# Changes to a nanobody directed at a Bacteroidota F5/8 type C domain-containing protein

Target sequence: MKRKLIRGIGIILCSLSAQSLSAQVTDITNNGGVKKAQFVPEKIEEDVDKLFDNNRNTKYCYGFSGNLWVQYQSPEPVIVNQYAISSANDVPERDPRNWKLLGSVDGKKWVKLDSQAKESFEERMQTKVYSFENTVPYTWYRLHITANNGDQATQLSEWRLFYEKK

Starting nanobody (VHH) sequence: QVQLQESGGGLVQAGGSLRLSCTTSGFDSDDWLISWFRQAPGEEREFVGAILLSSSLTYYADSVKGRFTISRDNAKNTFYLQMNSLKTEDTAVYYCAAIRQDDDEPPRPIYWGQGTQVTVSS

This is the structural model for those sequences.
Amino acid sequence: MKRKLIRGIGIILCSLSAQSLSAQVTDITNNGGVKKAQFVPEKIEEDVDKLFDNNRNTKYCYGFSGNLWVQYQSPEPVIVNQYAISSANDVPERDPRNWKLLGSVDGKKWVKLDSQAKESFEERMQTKVYSFENTVPYTWYRLHITANNGDQATQLSEWRLFYEKK
Amino acid sequence: QVQLQESGGGLVQAGGSLRLSCTTSGFDSDDWLISWFRQAPGEEREFVGAILLSSSLTYYADSVKGRFTISRDNAKNTFYLQMNSLKTEDTAVYYCAAIRQDDDEPPRPIYWGQGTQVTVSS
Repeated sequence: MKRKLIRGIGIILCSLSAQSLSAQVTDITNNGGVKKAQFVPEKIEEDVDKLFDNNRNTKYCYGFSGNLWVQYQSPEPVIVNQYAISSANDVPERDPRNWKLLGSVDGKKWVKLDSQAKESFEERMQTKVYSFENTVPYTWYRLHITANNGDQATQLSEWRLFYEKK
Repeated sequence: QVQLQESGGGLVQAGGSLRLSCTTSGFDSDDWLISWFRQAPGEEREFVGAILLSSSLTYYADSVKGRFTISRDNAKNTFYLQMNSLKTEDTAVYYCAAIRQDDDEPPRPIYWGQGTQVTVSS
């Protein structure tokens, strides 16, 4: 089941006129942070940078054995209360299915900010947006994937972090 | 059970200083973030600063960096917010809060104090 409508950056509803007033949404992942993955693929074209390039034709992909995380370290503590995941261009069995979104103030102890289970992406390069309650700024954010949709590798094309002012 | 109580609020002239206290009890570990928030009339609560119990790491909102300092007195289970160079914009009810730092399932409760009023006059 989808939890949220798919939203573009700065737009609340997909059918909405571009001129409608809406809540402000800031893409935190544009703020020059450090991108890191648990594992570095041999193929440079599938490295973690591809999650943050605003290009759903590129992807991060790595072998999967039940745990795989990717991480964004902001230059300053920032509040995140929304995020997007985009499926990659092929092999839907590699899509994330279960994950936790984690935050940390020190890069060592992690707080679970959101979790999703039994998710699927019905289309290639589909973007799904997830919202959660949070008022605390963290410096480190991690997407920790704990299940995929049935393949020995896991992949995604984008992972973006947002602050939506309410 | 975690409990927090603020004290030390009051009226102060712009440019002055004030120290708030947060007396705490009921922590079962050092896996806690102790945070100060403030709320001006008609506005949402906003983050001011925090201290991580496990390491004493502190960090602050941009609007208070360099003016506000968080410290702790382990012997008293008391946390302090030292506020210097106060501005009228700092007028608010100040809350201390405790946020557990583990991976339990959200939503994660925040334990709040009752609040203490700070009024900065021009």

The site on this F5/8 type C domain-containing protein comprised strands, including Val111 to Ser115, and neighbouring loops. The binder's third complementarity-determining region (CDR3) lay along the strands, while CDR1, CDR2 and the framework met loops bearing target Val105, Asp106, Lys109 and Pro137. Numbering is sequential along each chain rather than by an antibody scheme.

All structures and binding outcomes were computed, not measured. Each mutant was made from, and compared with, the best design so far, called the incumbent.

(1) The predicted binding outlook for Tyr59His was strongly negative. In CDR2, Tyr59 had rested against target Pro77, Val105 and Pro137 and hydrogen-bonded to the Pro137 backbone. The mutant could not be placed reliably on the target. Histidine is smaller and lacks the hydroxyl, so it probably could not supply both the packing and the bond.

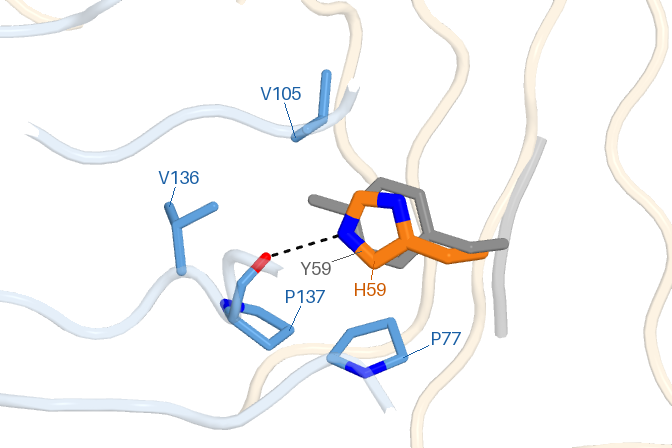
Tyr59His near target Pro77, Val105 and Pro137, with the old side chain gray, the new one orange and target residues blue. These views use one predicted model apiece and draw its polar contacts as dashes; the text follows the consensus of the predictions, so the two can differ.

(2) The modelled interface of Ile99Tyr/Ile110Ser was worse than the incumbent's. In CDR3, Ile99 had packed against target Val136, whereas Ile110 only grazed target Thr135. No dependable binding mode emerged. Tyrosine may have crowded the valine contact, but the two changes were not separated.

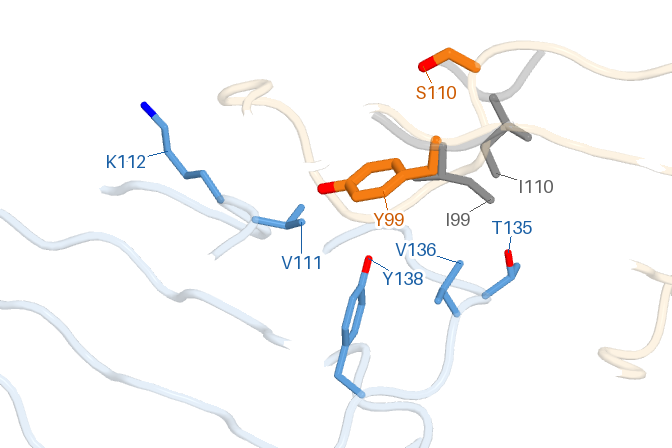
Ile99Tyr/Ile110Ser near target Val111, Thr135 and Val136.

(3) In short, Leu52Asp was predicted to bind far worse. Leu52 in CDR2 had lain against target Val105 and Asp106, and the mutant's position was uncertain. Loss of leucine's nonpolar fit was a plausible cause, perhaps compounded by repulsion from Asp106.

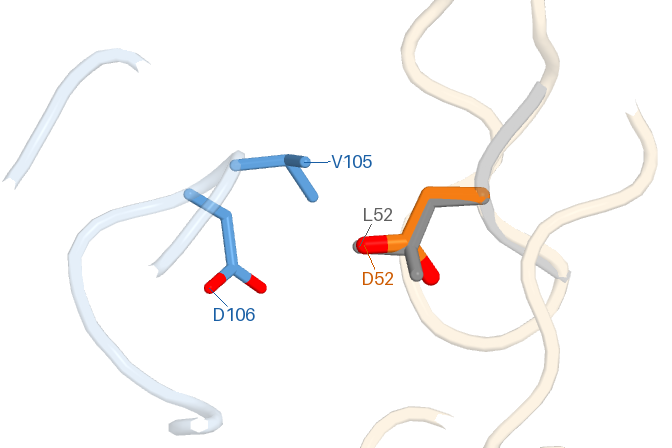
Leu52Asp beside target Val105 and Asp106.

(4) Introducing Leu33Glu/Ile99Val/Arg108Ile sharply decreased predicted affinity. Leu33 in CDR1 had brushed target Val105 and Val136, and Ile99 had packed against Val136. Arg108 in CDR3 had contacted target Val111 and hydrogen-bonded to the target Lys112 backbone. With no reliable complex, a charge beside two valines, a shorter side chain at 99 and the loss of arginine all remained possible causes.

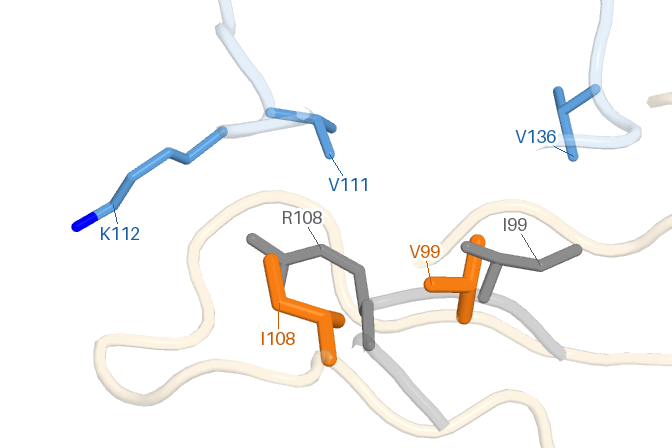
Ile99Val and Arg108Ile near target Val111, Lys112 and Val136.

(5) For Glu105Leu/Pro107Val, binding was expected to be much stronger, and this CDR3 mutant became the incumbent. Glu105 had formed a salt bridge with target Lys112 and a hydrogen bond with target Ser115; Leu105 instead bonded to Lys112 through its backbone. Val107 packed against target Asp114, where proline had made no steady contact. Binder Asp103 gained packing with target Trp110, while binder Gln101 and Pro106 lost theirs with target Val111 and Lys112, respectively. Removing a rigid proline may have let the loop settle along the strand, although neither change was tested alone.

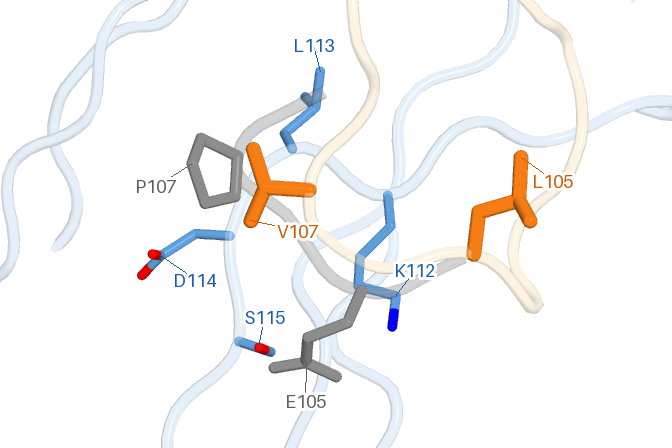
Glu105Leu/Pro107Val along target Lys112, Leu113, Asp114 and Ser115.

(6) Leu52Met/Asp102Ala/Val107Gln had a very poor computed binding outlook. It altered the side chains packed against target Val105 and Asp106 (Leu52) and target Asp114 (Val107), along with CDR3 Asp102, whose backbone now paired with that of target Trp110. The mutant had no convincing placement. Alanine can still form backbone bonds, so disturbed packing was plausible, but no single change could be blamed.

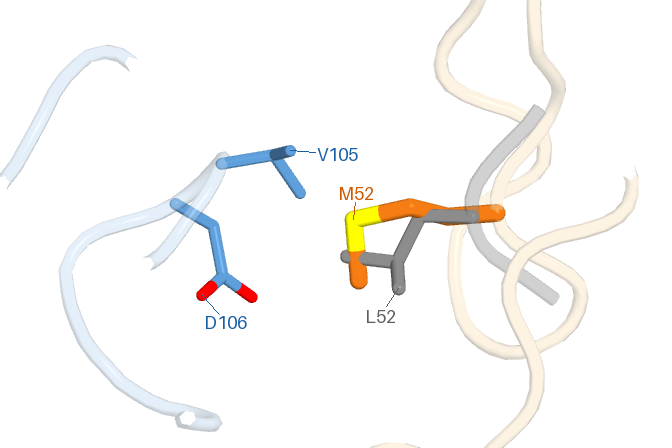
Leu52Met beside target Val105 and Asp106.

(7) The predicted interface of Asp31Glu was far worse than the incumbent's. This CDR1 residue kept its salt bridge with target Lys109 and added packing against it, but the bridge between binder Asp103 and target Lys100 disappeared. The longer side chain may have shifted the binder, though the local contacts did not explain so large a decline.

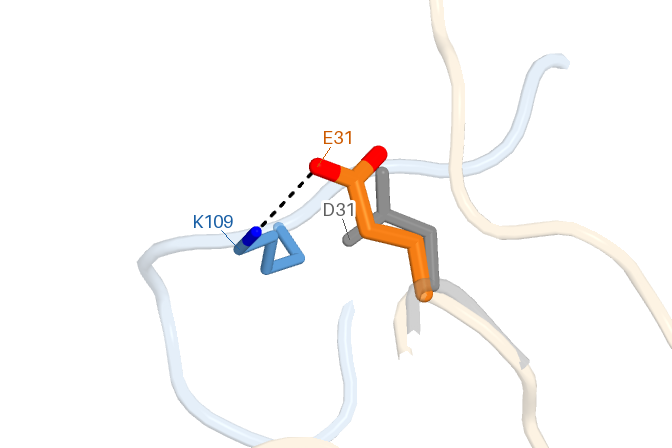
Asp31Glu beside target Lys109.

(8) Put briefly, the prediction for Leu52Asn was much weaker binding. No trustworthy complex formed without the leucine against target Val105 and Asp106. Asparagine is polar but uncharged, which suggested that this position's sensitivity went beyond charge repulsion.

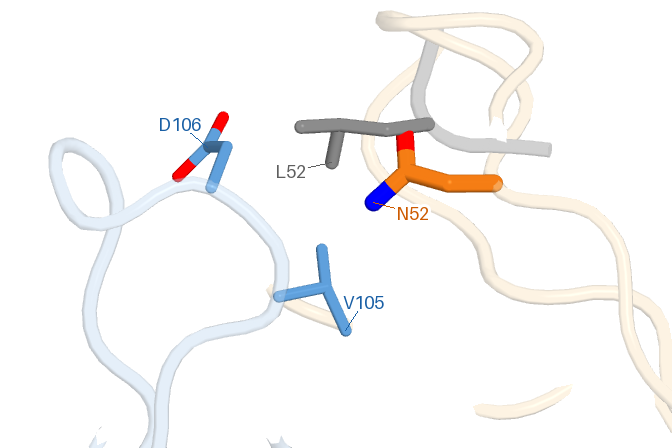
Leu52Asn beside target Val105 and Asp106.

(9) Introducing Leu52Ile greatly lowered predicted affinity. Although isoleucine offered target Val105 and Asp106 a nonpolar side chain of the same size, the binding mode became uncertain. Isoleucine branches closer to the backbone, so the position probably depended on leucine's shape as well as its hydrophobicity.

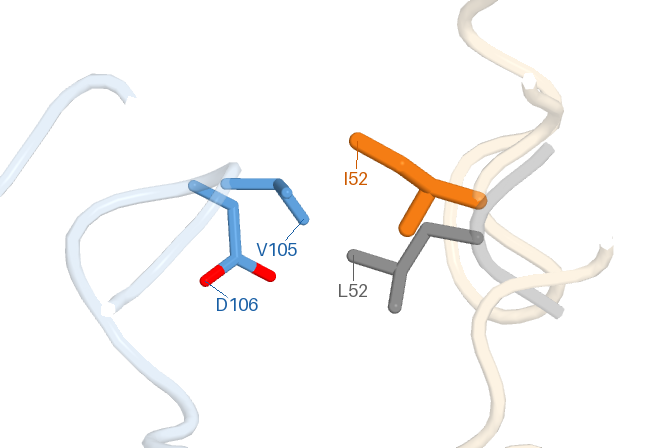
Leu52Ile beside target Val105 and Asp106.

(10) The Asp102Ser/Asp103Gly/Val107Leu mutant was expected to bind far more weakly than the incumbent. Both aspartates had made backbone hydrogen bonds with target Trp110. Asp103 had also bridged to target Lys100 and packed against target Leu102 and Trp110, while Val107 had met target Asp114. The mutant could not be positioned with confidence. Glycine removed a charge and may have loosened CDR3, but its effect was not isolated.

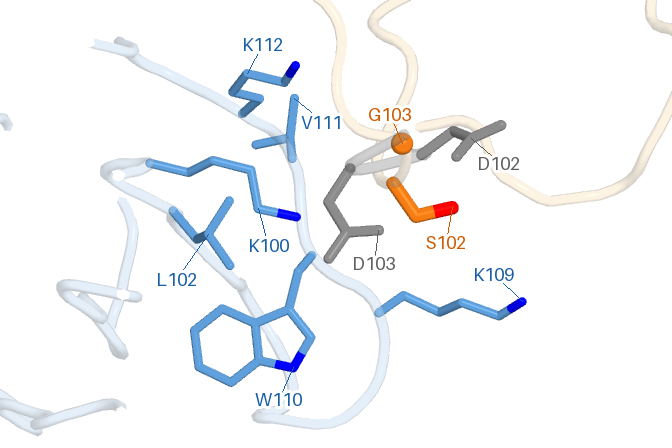
Asp102Ser and Asp103Gly near target Lys100, Leu102 and Trp110.

(11) The predicted binding outlook for Asp103Glu was positive, and the change was carried forward. Glutamate retained the salt bridge with target Lys100, the packing against target Leu102 and Trp110, and the backbone bond with Trp110. Binder Leu105 lost its bond to target Lys112. The extra methylene may have eased the reach to Lys100, but no new contact accounted for the gain.

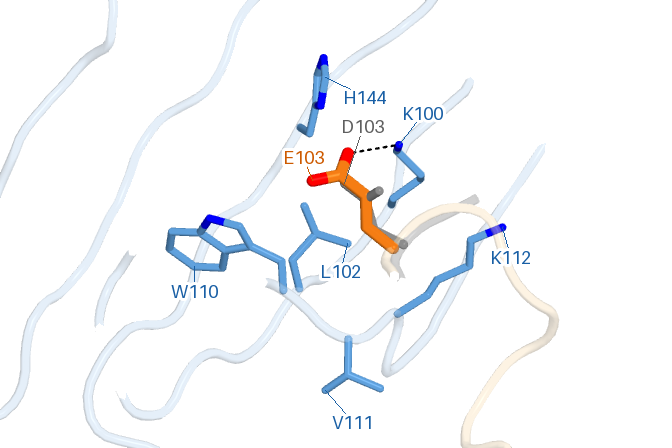
Asp103Glu near target Lys100, Leu102 and Trp110.

(12) The computed interface of Ile99Thr/Glu103Met fell far short of the incumbent's. Threonine put a smaller, polar group where Ile99 had met target Val136, and methionine could not replace the salt bridge to target Lys100. Either might have contributed, and the mutant had no well-defined placement.

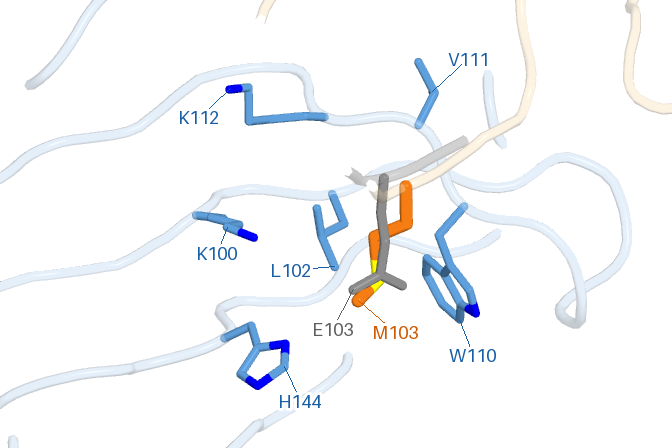
Glu103Met near target Lys100, Leu102 and Trp110.

(13) In brief, Tyr59Lys/Arg108Asn gave far worse predicted binding. Lys59 only skimmed target Val105, losing the tyrosine's packing and hydrogen bond. Arg108 had bonded to the backbones of target Lys112 and Glu133 and packed against target Glu133 and Asn134, whereas Asn108 scarcely reached Lys112. Binder Asp31 also lost packing with target Lys109. New contacts from binder Leu57, Asp104 and Leu105 to target Asp106, Lys100 and Lys112, respectively, apparently did not offset the combined losses.

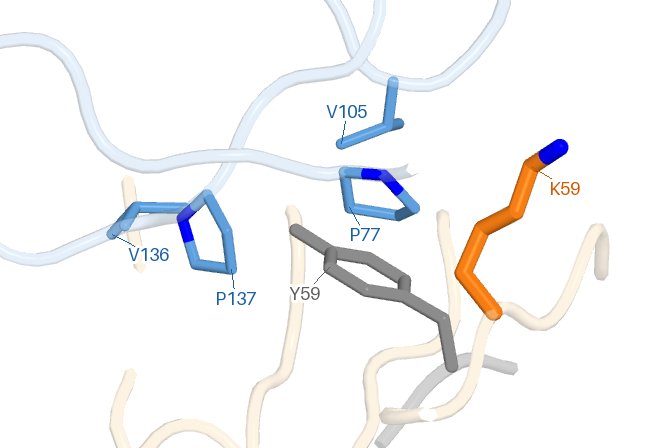
Tyr59Lys near target Pro77, Val105 and Pro137.

(14) Introducing Ser54Asp/Gln101Val/Asp104Asn increased predicted affinity, and the mutant became the incumbent. In CDR2, Ser54 had only grazed target Asp106; Asp54 formed a salt bridge with target Lys109 despite lying near the like charge of Asp106. In CDR3, Val101 packed against target Lys109, Trp110 and Val111, where glutamine had made only glancing contacts, and position 104 stayed marginal. Binder Phe37 and Ile99 gained packing with target Val136 and Val111, respectively, and the binder Glu103 backbone bonded to target Lys100. Binder Asp31 lost its packing with Lys109, and Arg108 its contacts with target Glu133. The new bridge and nonpolar packing plausibly both helped, but were not tested separately.

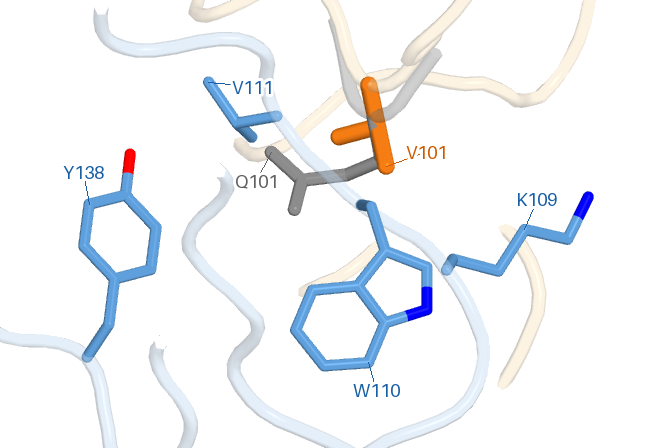
Gln101Val near target Lys109, Trp110 and Val111.

(15) For Tyr59Leu/Glu103Trp, expected binding was much weaker than the incumbent's. Leucine lacked the ring and hydroxyl that had engaged target Pro77, Val105 and Pro137, and tryptophan put neutral bulk where glutamate had paired with target Lys100. No reliable complex was obtained, and either loss could have mattered.

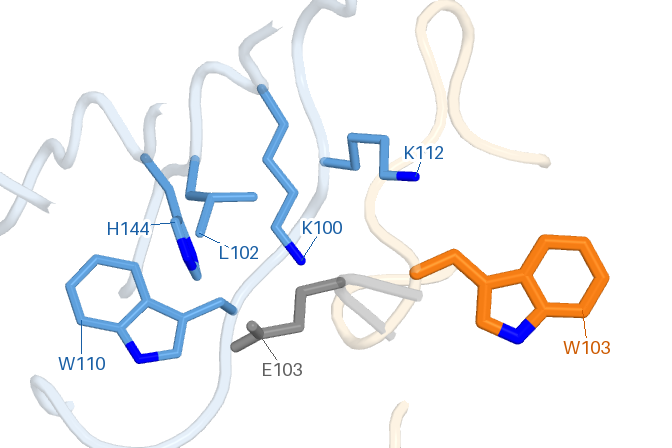
Glu103Trp near target Lys100, Leu102 and Trp110.

The best design was mutant 14, carrying Ser54Asp/Gln101Val/Asp103Glu/Asp104Asn/Glu105Leu/Pro107Val. It was predicted to bind far better than the start, and its interface was modelled with confidence.

Final sequence: QVQLQESGGGLVQAGGSLRLSCTTSGFDSDDWLISWFRQAPGEEREFVGAILLDSSLTYYADSVKGRFTISRDNAKNTFYLQMNSLKTEDTAVYYCAAIRVDENLPVRPIYWGQGTQVTVSS

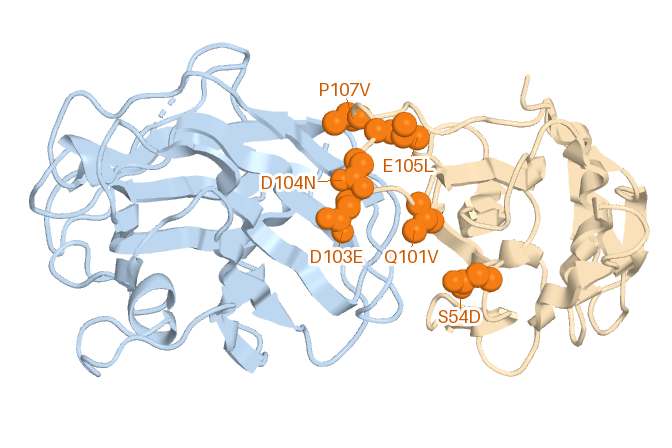
The whole final complex, with the target pale blue, the binder pale orange and side chains that differ from the start as orange spheres.

Against the target's loops, the predictions favored binder Leu52 beside target Val105 and Asp106, and binder Tyr59 spanning target Pro77, Val105 and Pro137. Nonpolar binder residues Leu33, Phe37, Phe47 and Ile99 completed this patch, while binder Asp31 and Asp54 paired with target Lys109. Along the strands, the predictions favored a CDR3 that bonded through its backbone at 102 and 103 to target Trp110, with glutamate at 103 reaching target Lys100. Compact valines at binder 101 and 107 supplied packing, though each arrived with other changes.

The predictions argued against polar or differently branched residues at binder 52, histidine at 59 and a longer acid at 31. On the weaker evidence of combined changes, they also disfavored other replacements of Tyr59, altering Ile99, Val107 or Arg108, and removing the charge at 103. Chemical similarity was a poor guide by itself: the same aspartate-to-glutamate change improved predicted binding at 103 and greatly weakened it at 31.